Substitutions in a helical minibinder against a hemerythrin-like protein

A histidine stood out on the target surface, its ring offering both a flat face and a hydrogen-bonding edge beside two leucines. The target was a hemerythrin-like domain-containing protein from Bradyrhizobium, and the binder was a 64-residue design with two helices. All structures and binding effects described here were computed, and none was measured in an experiment.

Target sequence: MIIDLLRREHRNIDLLLTVLERELQLFERGRRPDYEVIRAIISYFKVYPEVYHHPQEDLIFAKLTLRDPDAAATVGDLAREHADGADRLRRFAEAIDGVLADRELPRQEVGRIIRDFIVKERHHMMVEERDFFPAALKALLPQDWTEVASALTDHKDPLFSEAAEETFDALRAHILRLEQEAEAERHQVKL

Starting binder: DDEARARLEALFQELFRFMKKYDDSPDDDSPEDRRARRREFRRLLDAFFDALEEYVEQEERERR

This is the structural model for those sequences.
Amino acid sequence: MIIDLLRREHRNIDLLLTVLERELQLFERGRRPDYEVIRAIISYFKVYPEVYHHPQEDLIFAKLTLRDPDAAATVGDLAREHADGADRLRRFAEAIDGVLADRELPRQEVGRIIRDFIVKERHHMMVEERDFFPAALKALLPQDWTEVASALTDHKDPLFSEAAEETFDALRAHILRLEQEAEAERHQVKL
Amino acid sequence: DDEARARLEALFQELFRFMKKYDDSPDDDSPEDRRARRREFRRLLDAFFDALEEYVEQEERERR
Repeated sequence: MIIDLLRREHRNIDLLLTVLERELQLFERGRRPDYEVIRAIISYFKVYPEVYHHPQEDLIFAKLTLRDPDAAATVGDLAREHADGADRLRRFAEAIDGVLADRELPRQEVGRIIRDFIVKERHHMMVEERDFFPAALKALLPQDWTEVASALTDHKDPLFSEAAEETFDALRAHILRLEQEAEAERHQVKL
Repeated sequence: DDEARARLEALFQELFRFMKKYDDSPDDDSPEDRRARRREFRRLLDAFFDALEEYVEQEERERR
């Protein structure tokens, strides 16, 4: 059950990467993207993957390391991959701040930073779905899954509350709405 | 501690209510109104992010 939730969370992340890629394509063609959409996506990634999604994966990976160390070695250093992703997000956020502060940044460099973020995040999720999730499903025992679930629900942490879950769902929907508004405005200008 | 957690939870609720209200009323299309709503969204999102950083820093200090 937890793996199905993690796969759904990957689809949620990929949805916003697709929105970001649309805005990036405008930027690469010399057109102005909707920076509020981009900033909302940055804010989403600072919370949802880093604080909500990755801790669940880290708990499962610790169990995998105990149950099947060879499979864990094939998956690789998951914590390093998560830290690298956070570093890429920081560079992405800094590049956008620079553009908005009207600093003389090479546009090609900004575009490359954003594209690197998208490509690397998609690759990271693909490796998890190809290698990590199947290995965990094969190696972990029923009690391991129960212990992971219990570890996530032992505290009244605001980030794992029902309110937080509803807020993440609303935030994704709201970002999609902002993108739809941006597309509509672009179309109306040409008419 | 309890103050940082309460502030973060309150900002989750405020952000949620704002986004829900905005999304439920899409037909008000004056450019000024859309810009005002986008500014308020950013304000709430920035406040939420600030509260999150404070919460995470406090949790790290308490683990020491």

The histidine, the target's His174, lay against the binder's Met19, Tyr22, Asp23 and Phe41. Each step was compared with the parent sequence, meaning the best design up to that point.

The first step was R42K + D46E, in the binder's second helix. Arg42 had formed a salt bridge with the target's Glu36 while lying near the like-charged Arg39, which the binder's Asp46 only grazed. The variant scored far below the parent sequence and was dropped. It could not be placed reliably on the target, although both charges were preserved, and neither substitution could be blamed individually.

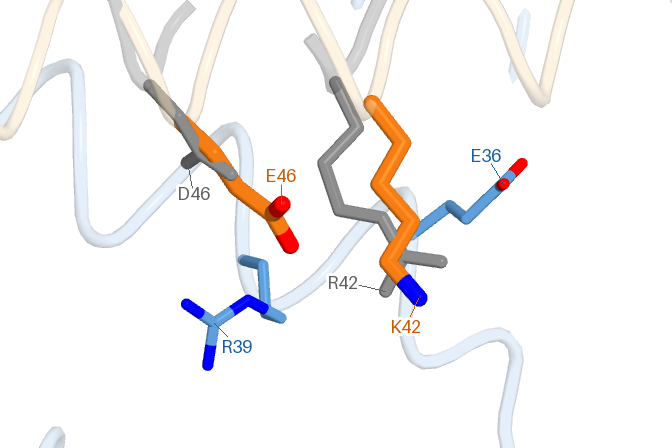
R42K + D46E near the target's Glu36 and Arg39, with old side chains in gray, new ones in orange and target residues in blue. The close-ups each come from a single predicted structure, whose polar contacts are dashed; the discussion ignores those that don't recur across predictions.

F16A, in the first helix, removed a ring that had rested against the target's Glu166, Thr167 and Ala170. Predicted binding was weaker. Alanine only brushed Thr167, and the binder's Asp23 lost its hydrogen bond to the target's His174. The ring probably supplied useful coverage of this helix.

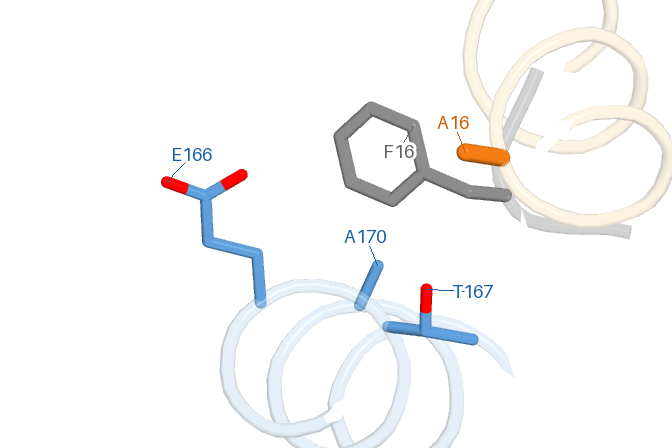
F16A beside the target's Glu166, Thr167 and Ala170.

One turn away, F12T replaced a ring that touched the target's Leu159, Ala164, Thr167 and Phe168. The substitution was predicted to be tolerated, and the parent sequence was kept. Threonine made only glancing contact with the target's Ala163 and Thr167, while the binder's Tyr22 reached the target's Leu178. Despite its many neighbours, the ring apparently contributed little overall.

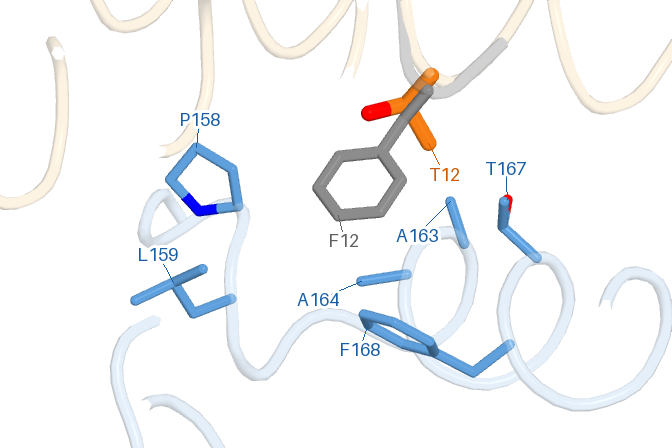
F12T with the target's Leu159, Ala163, Ala164, Thr167 and Phe168.

R42F exchanged the arginine lying against the target's Glu36 and Arg39 for an aromatic residue. It scored above the parent sequence and was carried forward. Phenylalanine contacted both residues and also the target's Ala40, which the binder's Leu45 no longer touched, while the binder's Arg38 took over the salt bridge to Glu36. A neutral ring likely covered the nonpolar stems of these charged side chains without repelling Arg39.

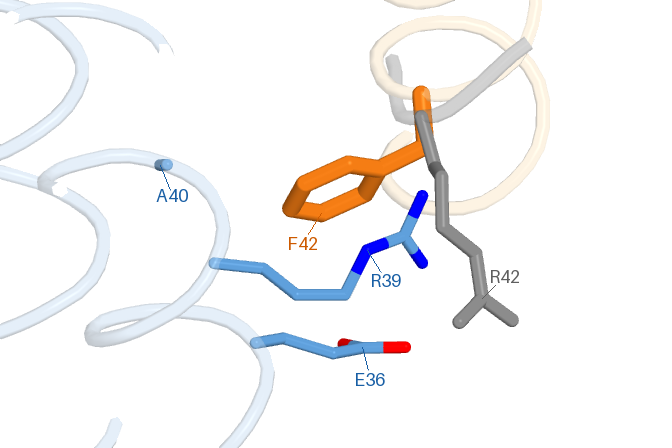
R42F with the target's Glu36, Arg39 and Ala40.

Farther along the second helix, E53H altered a glutamate that had no stable contact with the target. This was predicted to be advantageous, and it joined R42F in the parent sequence. Histidine had no lasting partner either, but the binder's Leu15, Phe48 and Tyr55 gained contacts with the target's Thr167, Phe168 and Leu159, respectively. The benefit may have come indirectly, through a small change in how the helices sat.

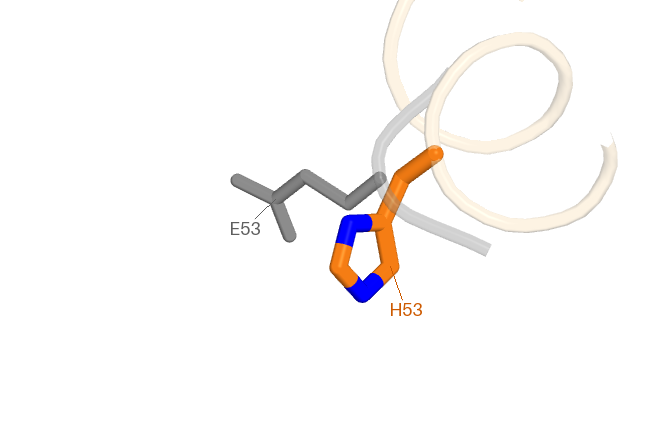
E53H, with no target residue close enough to be drawn.

E59K reversed the charge of another binder glutamate without a persistent target partner. Predicted binding was essentially unchanged, so the substitution was not retained. Lysine formed a salt bridge with the target's Asp157, and the binder's Leu52 reached the target's Val51, but the binder's Phe48 lost the target's Phe168. These changes may have cancelled, and a salt bridge in water often adds little.

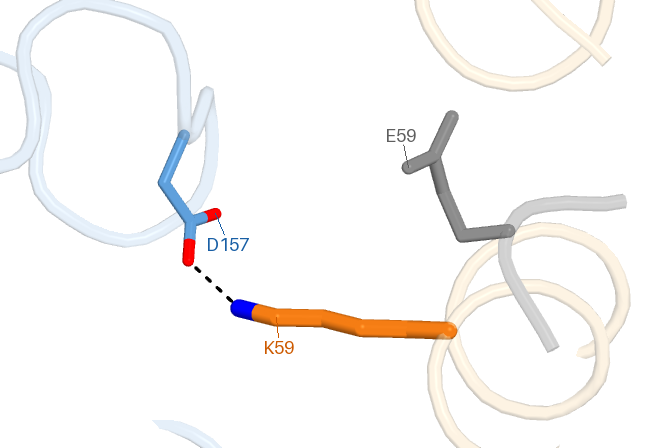
E59K near the target's Asp157.

F16H + R38K involved both helices. Phe16 had covered the target's Glu166 and Ala170, while Arg38 formed salt bridges with the target's Asp34 and Glu36 and hydrogen-bonded to the backbone of its Leu178. The pair was predicted to be severely damaging, and no dependable binding arrangement emerged. Histidine is more polar than phenylalanine, and lysine cannot bridge as many partners as arginine, so either could have been responsible.

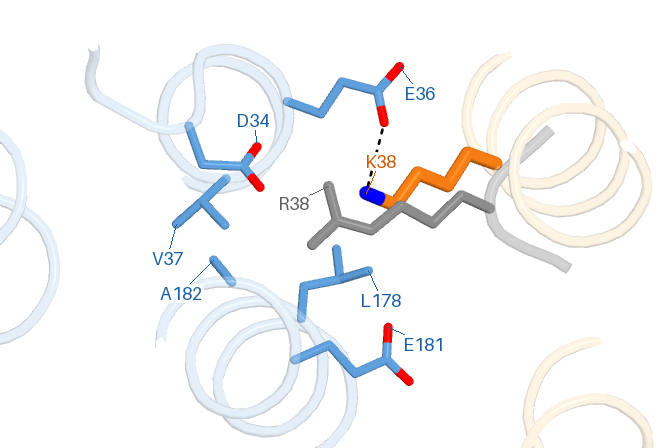
R38K among the target's Asp34, Glu36, Leu178 and Glu181.

M19I changed a first-helix methionine nestled against the target's Ala170, Leu171 and His174. Predicted binding was much weaker. Isoleucine touched the same residues, so the contacts alone did not explain the loss. Its branch close to the backbone may have fitted less well than methionine's slender, flexible chain.

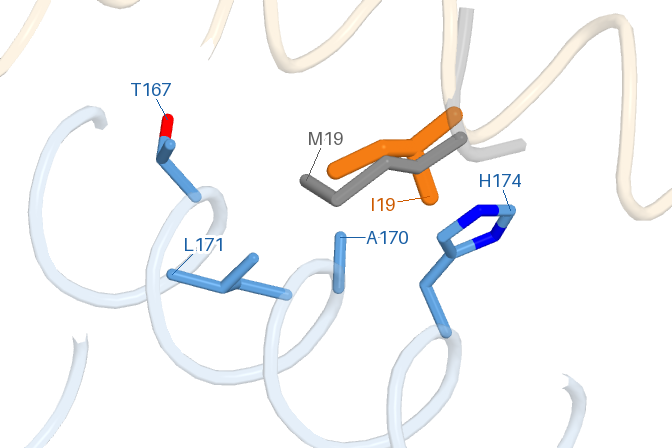
M19I against the target's Ala170, Leu171 and His174.

D23Y + F48W enlarged two binder residues: Asp23, which hydrogen-bonded to the target's His174, and Phe48, which touched the target's Phe168. The result scored well below the parent sequence, a large loss. Tyrosine left His174 for the target's Ala170 and Ala173, bonding to the Ala170 backbone, and tryptophan spread across the target's Val47, Phe168 and Leu171. Meanwhile, the binder's Phe12 and Leu15 no longer rested on the target's Thr167. The added bulk may have displaced the first helix, though the two effects could not be separated.

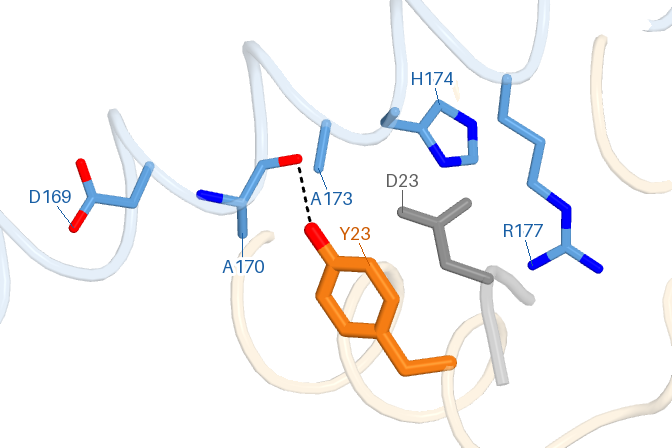
D23Y near the target's Ala170, Ala173 and His174.

Y22I replaced a first-helix tyrosine that lay against the target's His174 and hydrogen-bonded to its Glu181. It was predicted to be damaging. Isoleucine kept the His174 contact and a backbone hydrogen bond to the target's Arg177, and also leaned against that arginine. It had no hydroxyl for Glu181, however, which plausibly contributed to the decline.

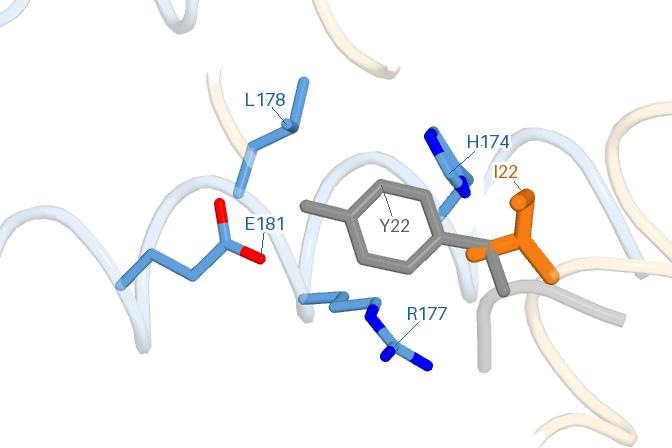
Y22I with the target's His174, Arg177 and Glu181.

F41M substituted the second-helix ring seated among the target's Leu171, His174 and Leu178. Predicted binding became far weaker. Methionine reached His174 and Leu178 but missed Leu171, and the binder's Phe42 shifted from the target's Arg39 toward Leu178. This patch seemed to need a broad, rigid ring to fill it.

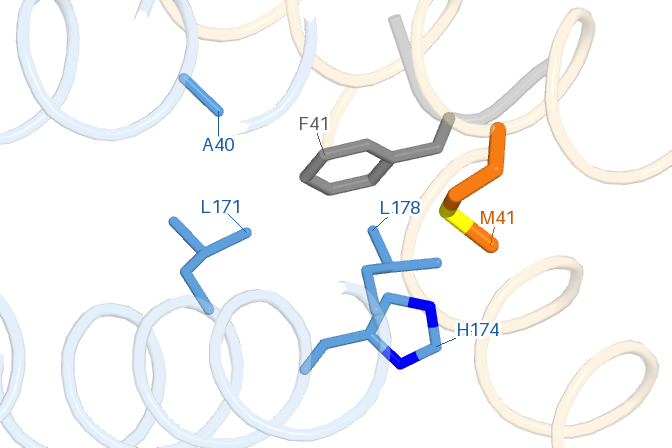
F41M with the target's Leu171, His174 and Leu178.

Near the binder's N-terminus, R5F replaced an arginine that hydrogen-bonded to the backbone of the target's Lys156 and touched Pro158 in the same loop. The variant scored below the parent sequence. Phenylalanine still met Pro158 but could not make the hydrogen bond, and the binder's Glu9 lost contact with that proline. A polar side chain probably suited the loop backbone better.

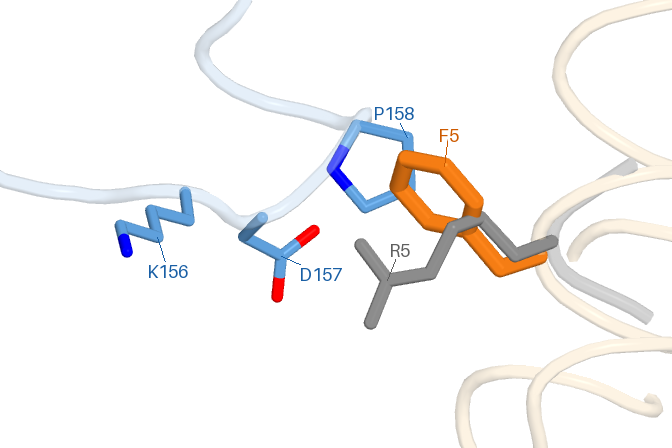
R5F beside the target's Lys156, Asp157 and Pro158.

F16M + D46W changed the ring covering the target's Glu166 and Ala170 together with an aspartate that now formed a salt bridge with the target's Arg39. Predicted binding was much weaker, and the binder's position on the target became uncertain. Losing the ring, losing the ion pair or accommodating tryptophan could each have contributed.

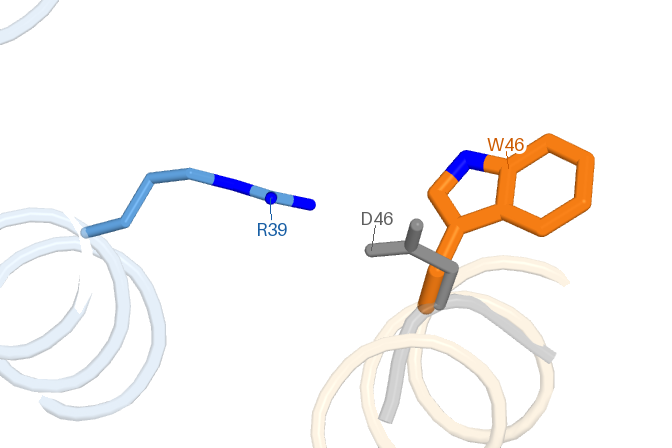
D46W near the target's Arg39, with the variant laid onto the earlier design's pose.

F49V + L52V shortened two second-helix side chains. Phe49 had touched the target's Ser43 and Val47, and Leu52 the target's Val47 and Leu159. Together they were predicted to be advantageous, and both entered the parent sequence. The valines kept those partners, with Val49 adding the target's Lys46 and Val52 the target's Val51. The binder's Leu45 and Phe48 regained the target's Ala40 and Val47, respectively, and its His53 hydrogen-bonded to the Lys46 backbone. Smaller residues probably let the helix settle closer, although neither was tested alone.

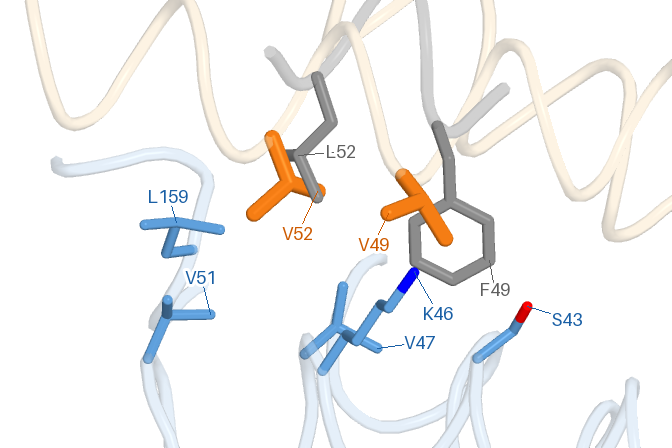
F49V + L52V with the target's Ser43, Lys46, Val47, Val51 and Leu159.

F12N put an amide in place of the ring touching the target's Pro158, Ala164 and Thr167. It scored about level with the parent sequence and was not adopted. Asparagine hydrogen-bonded to Thr167, and the binder's Asp23 gained a salt bridge with the target's Arg177, while its Phe48 lost the target's Val47. As with threonine, the result suggested that this position did not need a ring.

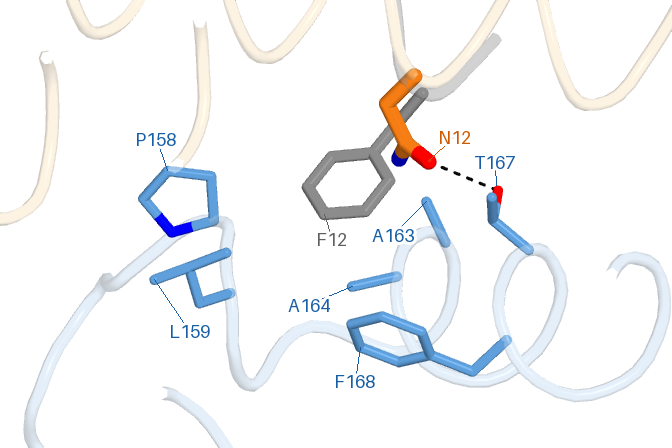
F12N with the target's Pro158, Ala164 and Thr167.

The best design carried R42F + F49V + L52V + E53H. It scored far above the starting binder, and its interface was predicted with confidence.

Final binder: DDEARARLEALFQELFRFMKKYDDSPDDDSPEDRRARRREFFRLLDAFVDAVHEYVEQEERERR

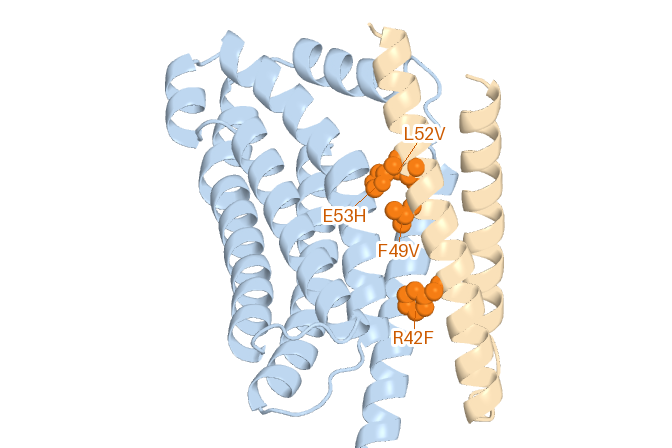
The final complex, with the target in pale blue, the binder in pale orange and side chains that differ from the start as orange spheres.

For this target, the predictions favored a closely fitted nonpolar centre: the binder's Met19 and Phe41 against the target's Leu171 and His174, with the binder's Phe16 covering the target's Ala170. They also favored a neutral ring at binder position 42 near the target's Arg39, small nonpolar residues at positions 49 and 52 together along the target's Val47, and histidine over glutamate at position 53.

Around that centre, they favored keeping the binder's Arg5 and Tyr22, both able to hydrogen-bond through their side chains. Its Asp23, Arg38, Asp46 and Phe48 also looked worth keeping, though they were changed only in pairs. Binder position 12 accepted small polar residues, and position 59 accepted either charge. The changes to avoid, by these predictions, were branching at position 19, removing the ring at 16 or 41, and adding bulk at 23 and 48 together.